User: The target is a DUF3143 domain-containing protein from Cyanobacteriota.

Target sequence: MPLLSPDAPLYNHTLPQIEQWLKDQGCQQDEAQPHCWHVQRPSWQAELSLDVEQITVRYIAASENRQDVQRSFKYSLSREDIEQAVFSGP

Starting binder sequence: SEELRRMIAALERIMDFLSGPVKALLDELEELAKESENPKERLAEVKSMRSHVTYFKVDVKQQINRLKDELAEAEAAENN

Predicted complex (target, then binder):
Amino acid sequence: MPLLSPDAPLYNHTLPQIEQWLKDQGCQQDEAQPHCWHVQRPSWQAELSLDVEQITVRYIAASENRQDVQRSFKYSLSREDIEQAVFSGP
Amino acid sequence: SEELRRMIAALERIMDFLSGPVKALLDELEELAKESENPKERLAEVKSMRSHVTYFKVDVKQQINRLKDELAEAEAAENN
């Protein structure tokens, strides 16, 4: 399934297109909780939640105090903008 | 376009049903799970069902947003 243009708003993507995009980024969907995703990178890891109004990313133990860092992004943002904001890390 | 408006209205009714009555039934199921003989397993099943409902709501919301864009384009074309 081909992806839409990276400058299109994320809500212009179907859910299968968003799923393929996340898989291409190395994310794995939780089997029991399909709106929950996780990704492990060499220097960080995160859990992503596809919520109704926004995507929430939680960078696990990302602060110096081992606290999580959380960011949220509206689906009206482009796929490219969300990709750069999320996958560049905390 | 009247077709787009009807589709949007139907999808919004689906969203309302998922957010109201379905949620209320899941809340009831959760209470029953807490009092069951195996509450840990039953609560995990309810949590999974809630996640599936959330995922469906995401899909419905995105369809609504796309149809609203289509409607705006159709109305702009009528004004040119």

All structures and binding outcomes here are computed rather than measured.

The first variant puts glutamine in place of the binder's Tyr55 and glutamate in place of Gln62, both in its second helix. Tyr55 lies against the target's Leu15, Glu19, Pro34 and His35 and hydrogen-bonds to Glu19 and Gln29, while Gln62 touches the target's Tyr11 and Tyr75. Does this compromise binding?

Expert: Yes, it is predicted to compromise it severely, and no reliable bound arrangement emerges. Losing a well-connected ring could be responsible, as could placing a charge beside two target tyrosines. The starting design remains the parent sequence.

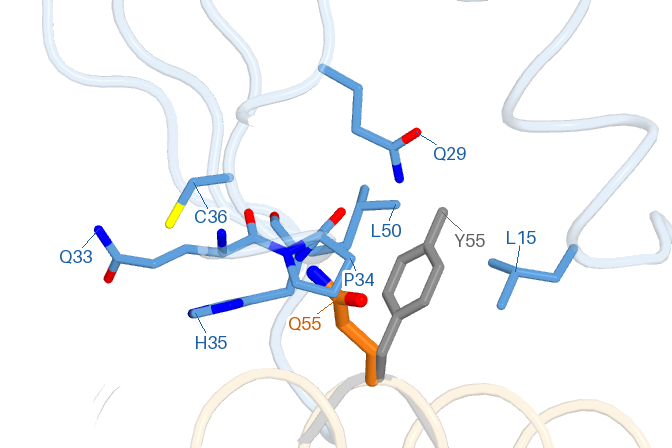
Glutamine in place of Tyr55, overlaid on the parent's pose near the target's Leu15, Gln29 and His35, with the old side chain gray, the new one orange and target residues blue. These views use one predicted model apiece and draw its polar contacts as dashes; the discussion ignores those that don't recur across predictions.

User: Next come proline in place of Ser51 and tyrosine in place of Lys57. Ser51 touches the target's Gln33 and hydrogen-bonds to His35, and Lys57 rests on its Val52. Is this beneficial, detrimental or neutral?

Expert: Strongly detrimental, by prediction, with no convincing placement on the target. Proline lacks serine's hydroxyl and tends to disrupt helices, though the tyrosine may also contribute.

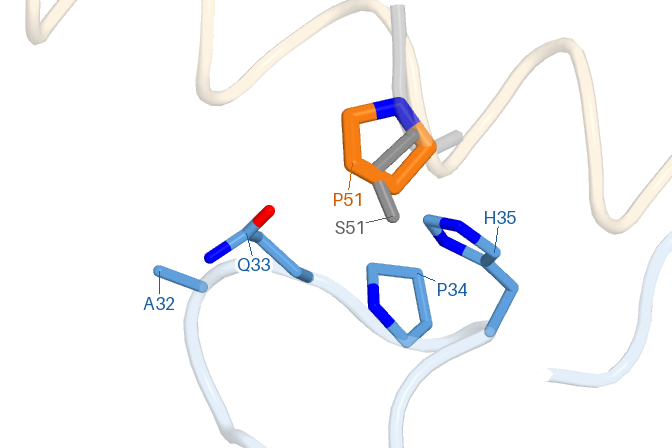
Proline in place of Ser51, overlaid on the parent's pose near the target's Gln33 and His35.

User: Take asparagine in place of Val58, which sits against the target's Asp51 and Val52, and glutamine in place of Asn80, which has no lasting target contact. Does this variant bind more tightly than the parent sequence?

Expert: Yes, it is predicted to bind more tightly and becomes the parent sequence. Asn58 hydrogen-bonds to the target's Tyr75 and the backbone of Leu50 and Asp51, which probably explains the gain, since Gln80 makes no steady contact. The binder's Gln62 also gains a hydrogen bond to the target's Val52 backbone and Arg66 reaches its Tyr11, while Tyr55 stops packing against its Glu19.

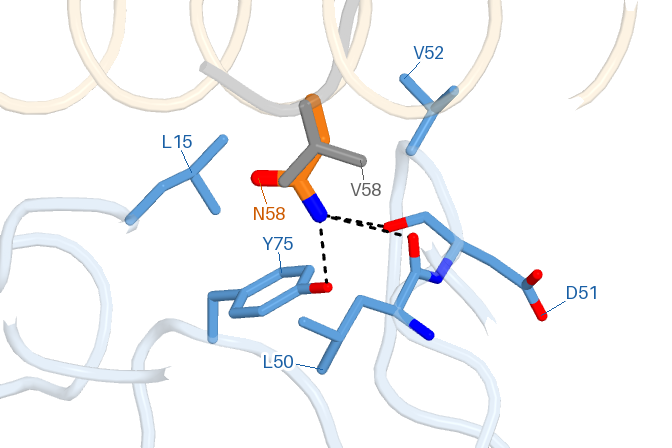
Asparagine in place of Val58, with the target's Leu50, Asp51 and Tyr75.

User: Now try leucine in place of Ser51, arginine in place of Asn58 and glutamate in place of Asp59. The first two hold the hydrogen bonds just described, and Asp59 touches the target's Leu15. Does this do anything to binding?

Expert: Yes, it weakens predicted binding greatly, leaving no dependable model of the complex. All three side chains grow, so crowding and lost hydrogen bonds are both plausible causes. The parent sequence stays.

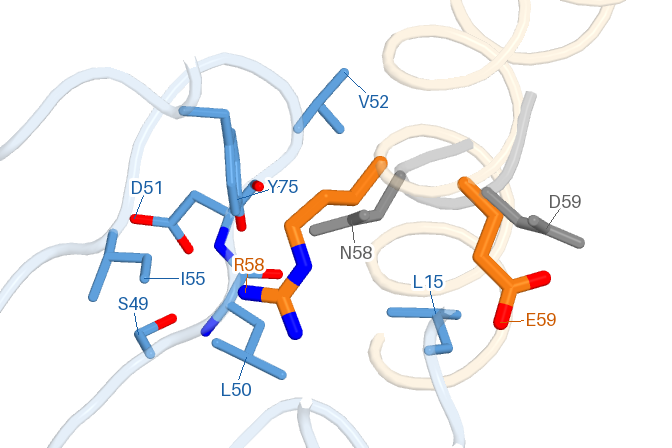
Arginine in place of Asn58 and glutamate in place of Asp59, overlaid on the parent's pose near the target's Leu15, Asp51 and Tyr75.

User: His52 leans on the target's Pro34, and Lys57 on its Val52. Is the interaction likely to be reinforced by tyrosine in place of His52 and methionine in place of Lys57?

Expert: Yes, the prediction is that it is reinforced, and both mutations join the parent sequence. Each keeps the same partner. Aromatic rings stack well on proline, and methionine offers valine an uncharged, greasy neighbor, so either could account for the gain.

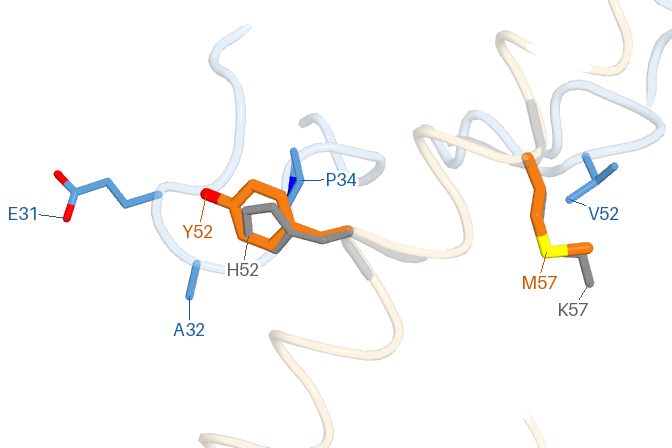
Tyrosine in place of His52 and methionine in place of Lys57, with the target's Pro34 and Val52.

User: Asp69 both touches and hydrogen-bonds to the target's Tyr11, while Asn79 has no regular partner on the target. Do alanine in place of Asp69 and glutamate in place of Asn79 compromise binding?

Expert: Yes, predicted binding falls, so neither is kept. Ala69 only grazes the target's Tyr11, and Glu79 still makes no steady contact. The missing hydrogen bond is the likeliest cause.

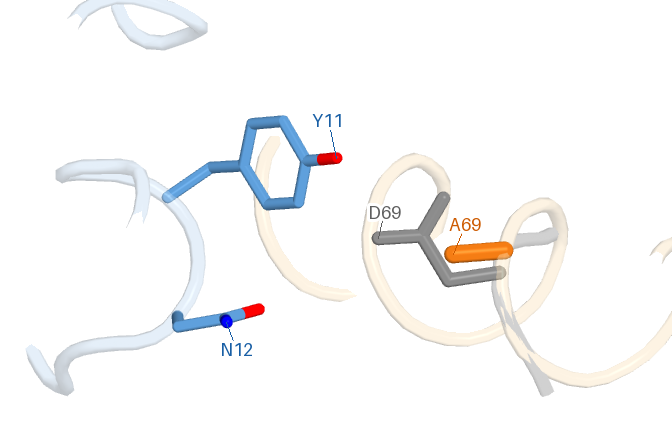
Alanine in place of Asp69, with the target's Tyr11 and Asn12.

User: Consider phenylalanine in place of Ser48, tyrosine in place of Thr54 and methionine in place of Asp59. Ser48 touches the target's Ala32 and hydrogen-bonds to its backbone, Thr54 meets its His35, and Asp59 its Leu15. Which label fits: beneficial, detrimental or neutral?

Expert: Detrimental, by a wide predicted margin. The binder finds no trustworthy docking position. Two rings may be too bulky here, and phenylalanine cannot supply serine's side-chain hydrogen bond, but no mutation can be singled out.

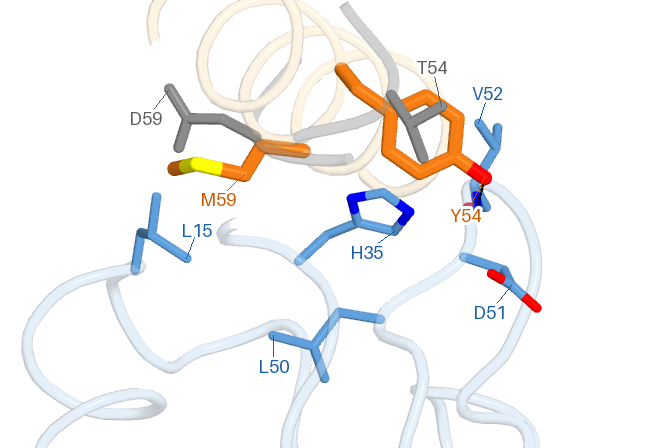
Tyrosine in place of Thr54 and methionine in place of Asp59, with the target's Leu15 and His35.

User: Lys47 and Ser51 both touch the target's Gln33, and Ser51 also bonds to its His35. With leucine in place of Lys47 and alanine in place of Ser51, is binding tighter?

Expert: No, it is expected to be much weaker, and the bound arrangement becomes uncertain. Alanine is small and suits helices, so any harm at position 51 probably comes from losing the hydroxyl. Leucine may also be a poor neighbor for the target's polar Gln33.

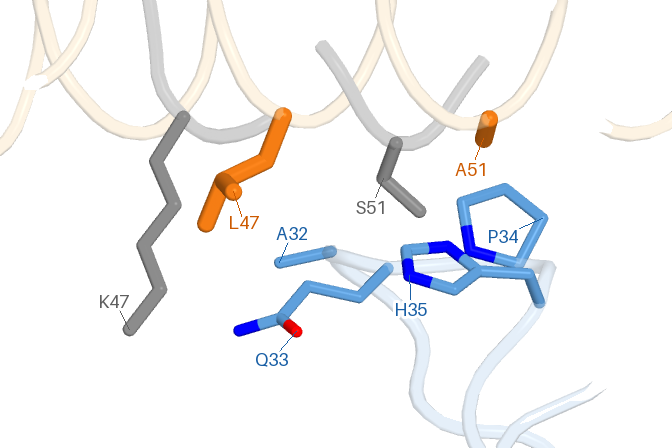
Alanine in place of Ser51 and leucine in place of Lys47, with the target's Gln33 and His35.

User: Does anything happen to binding with histidine in place of Tyr55 and asparagine in place of Asp59? Both original residues touch the target's Leu15, and Tyr55 also contacts its Pro34 and His35 and hydrogen-bonds to Glu19 and Gln29.

Expert: Yes, modelled binding weakens sharply, with no credible complex. Histidine keeps a ring but is probably too short to reach tyrosine's hydrogen-bond partners. Losing the charge of Asp59 could matter too.

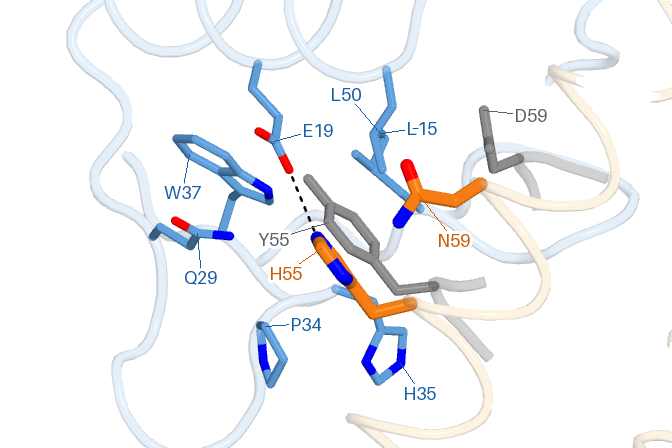
Histidine in place of Tyr55 and asparagine in place of Asp59, with the target's Leu15, Glu19 and Gln29.

User: Ser48, Ser51 and Asp69 hydrogen-bond to the target's Ala32, His35 and Tyr11, respectively. Are glutamate in place of Ser48, lysine in place of Ser51 and glutamine in place of Asp69 likely to reinforce the interaction?

Expert: No, they are predicted to undermine it badly, and no placement is reliable. The replacements are polar but longer, so they probably cannot reproduce these close-range hydrogen bonds.

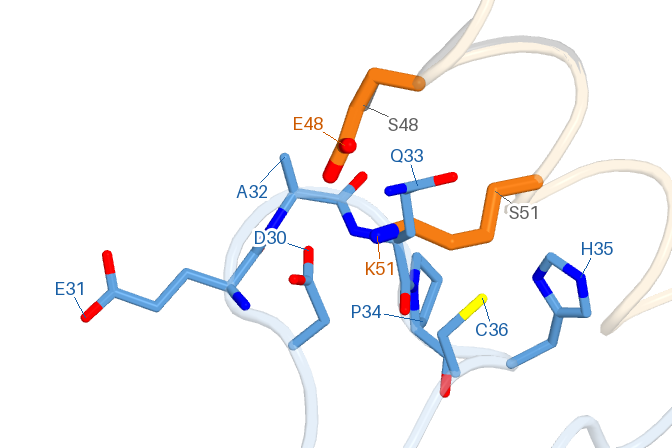
Lysine in place of Ser51 and glutamate in place of Ser48, overlaid on the parent's pose near the target's Ala32, Gln33 and His35.

User: What about asparagine in place of Ser48, which bonds to the target's Ala32 backbone, and isoleucine in place of Met57, which rests on its Val52? Do they compromise binding?

Expert: Yes, heavily, according to the prediction, which yields no clear binding mode. Asparagine may have the wrong geometry for serine's bond, or branched isoleucine may fit less well than flexible methionine.

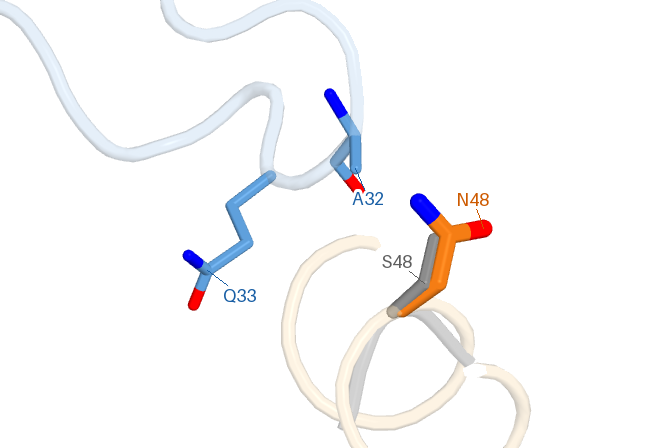
Asparagine in place of Ser48, overlaid on the parent's pose near the target's Ala32 and Gln33.

User: Choose a label for phenylalanine in place of Tyr55 with asparagine in place of Gln62: beneficial, detrimental or neutral. Tyr55 bonds to the target's Glu19 and Gln29, and Gln62 touches its Tyr11 and Tyr75.

Expert: Very detrimental, as computed, with no dependable bound structure. Phenylalanine lacks only the hydroxyl, which suggests that the hydrogen bonds of Tyr55 matter. However, the shorter Asn62 could also lose contact with the target's tyrosines.

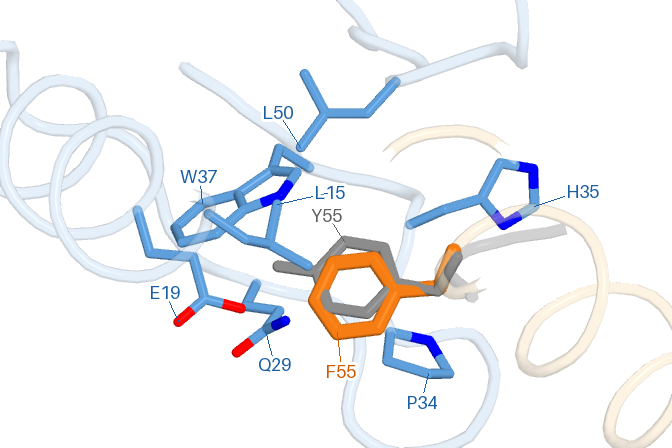
Phenylalanine in place of Tyr55, with the target's Leu15, Glu19 and Gln29.

User: Another variant has threonine in place of Ser48, valine in place of Thr54 and valine in place of Asn58. The parent's residues contact, in order, the target's Ala32, its His35, and its Leu50, Asp51 and Tyr75. Does it bind more tightly?

Expert: No, less tightly in the prediction, so the parent sequence stands. Thr48 keeps the bond to the target's Ala32 backbone, and Val54 still meets His35. Val58 rests on the target's Asp51 and Val52 without asparagine's hydrogen bonds, a plausible cost in this setting.

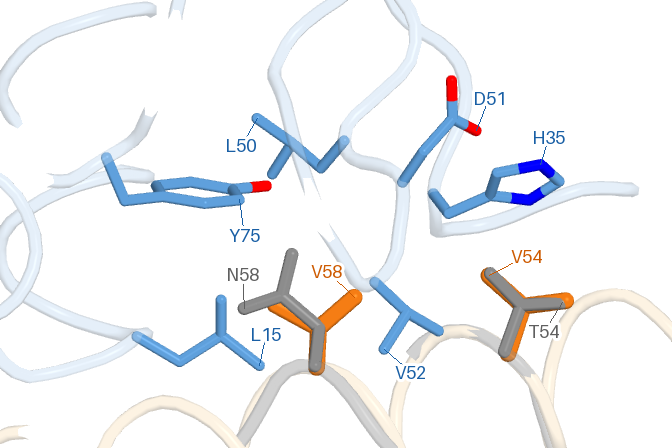
Valine in place of both Asn58 and Thr54, with the target's His35, Asp51 and Val52.

User: Tyr52 touches the target's Pro34, Asn58 bonds to its Leu50, Asp51 and Tyr75, and Asp59 touches its Leu15. Do glutamine in place of Tyr52, glutamine in place of Asn58 and asparagine in place of Asp59 affect binding?

Expert: Yes, they are predicted to weaken it. Gln52 and Asn59 keep their partners, while Gln58 touches the target's Asp51, Val52 and Tyr75 but forms no hydrogen bonds. That loss, or giving up the ring on Pro34, may explain the decline.

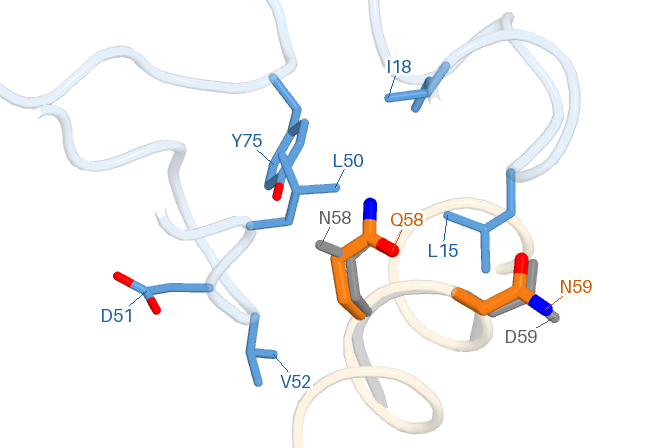
Glutamine in place of Asn58 and asparagine in place of Asp59, with the target's Leu15, Asp51 and Tyr75.

User: Ser48 bonds to the target's Ala32, and Gln62 lies against its Tyr11 and Tyr75. Would tyrosine in place of Ser48 and methionine in place of Gln62 reinforce the interaction?

Expert: No, it is expected to be greatly undermined. Tyr48 touches the target's Ala32 and Pro34 but loses the backbone bond, while Met62 adds its Ile18. The binder's Tyr55 and Asn58 gain packing, but Asn58 loses its bond to the target's Leu50 and Lys61 slips off Val52. The extra packing apparently cannot offset these losses.

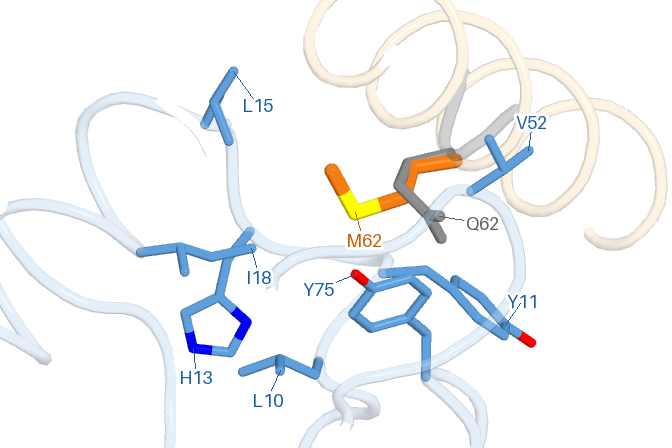
Methionine in place of Gln62, with the target's Tyr11, Ile18 and Tyr75.

User: Suppose leucine goes in place of Thr54, valine in place of Asn58 and leucine in place of Gln62. Thr54 touches the target's His35, Asn58 bonds to its Leu50, Asp51 and Tyr75, and Gln62 meets its two tyrosines. Is binding compromised?

Expert: No, it is a predicted improvement, and this becomes the parent sequence. Leu62 nestles among the target's Tyr11, Leu15, Ile18 and Tyr75. Leu54 keeps the target's His35, Val58 rests on its Asp51 and Val52, and Tyr55 again packs against its Glu19. Both earlier comparisons favored designs with Asn58 over those with valine, so the leucines probably drive the gain, perhaps mainly by filling the hydrophobic patch at position 62.

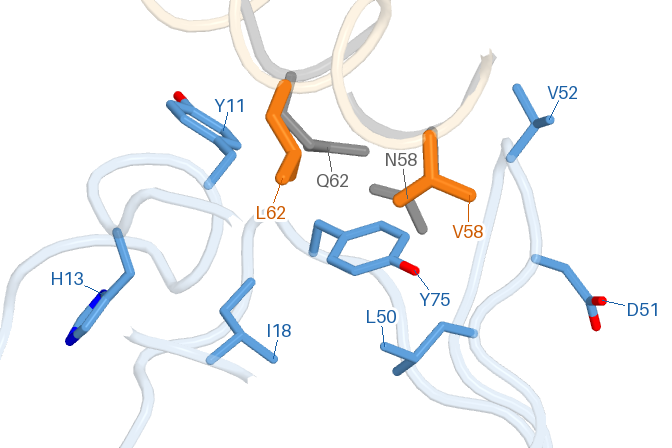
Valine in place of Asn58 and leucine in place of Gln62, with the target's Tyr11, Ile18, Val52 and Tyr75.

User: Ser51 bonds to the target's His35, Tyr52 touches its Pro34, and Lys61 touches its Val52 and forms a salt bridge with Glu53. Are phenylalanine in place of both Ser51 and Tyr52, plus tyrosine in place of Lys61, beneficial, detrimental or neutral?

Expert: Markedly detrimental in the prediction. Phe51 touches the target's Gln33 and His35 without a hydrogen bond, and Phe52 has no steady contact. Tyr61 meets the target's Val52, Glu53 and Tyr75 but forms no salt bridge. The binder's Lys47 and Ser48 also lose their contacts, suggesting that Phe51 pushes this end of the helix away.

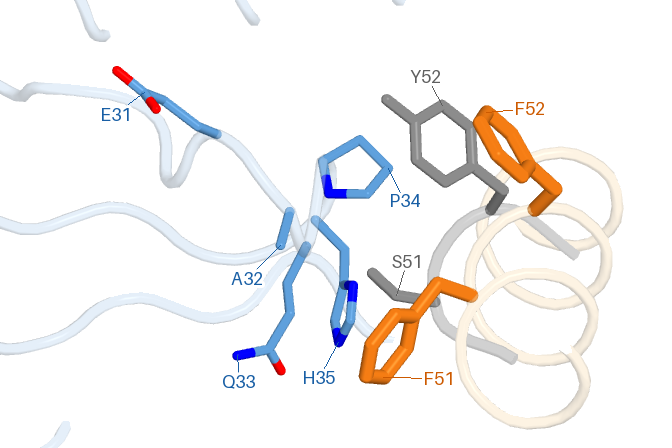
Phenylalanine in place of Ser51 and Tyr52, with the target's Gln33, Pro34 and His35.

User: Which design comes out best overall?

Expert: The one carrying Tyr52, Leu54, Met57, Leu62 and Gln80, with position 58 back at valine. It is predicted to bind far better than the starting design, with a confidently modelled interface.

Final sequence: SEELRRMIAALERIMDFLSGPVKALLDELEELAKESENPKERLAEVKSMRSYVLYFMVDVKLQINRLKDELAEAEAAENQ

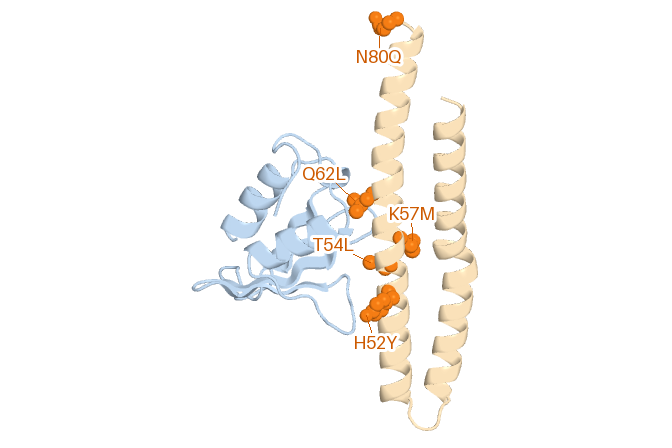
The whole final complex, with the target pale blue, the binder pale orange and side chains that differ from the start as orange spheres.

User: What does this target want from a binder?

Expert: The predictions favor a helix that combines well-placed polar groups with hydrophobic packing, though mutations always came in groups, so individual roles are inferred.

On the polar side, they favor small hydroxyl-bearing Ser48 and Ser51 against the target's Ala32 and His35, and Tyr55 reaching its Glu19 and Gln29. They also favor keeping Lys61 for the target's Glu53, Asp69 for its Tyr11, and Asp59 beside its Leu15.

For packing, they favor Leu62 in the target's patch of Tyr11, Leu15, Ile18 and Tyr75, with Tyr52 on its Pro34, Leu54 on its His35 and Met57 on its Val52. Position 58 suits a compact residue, either hydrogen-bonding asparagine or, alongside the two leucines, valine.

The changes to avoid are replacing Ser51 or Tyr55, putting bulk at 48 or a long side chain at 58, and trading the hydrogen bond of Asp69 or the salt bridge of Lys61 for a side chain that cannot make it.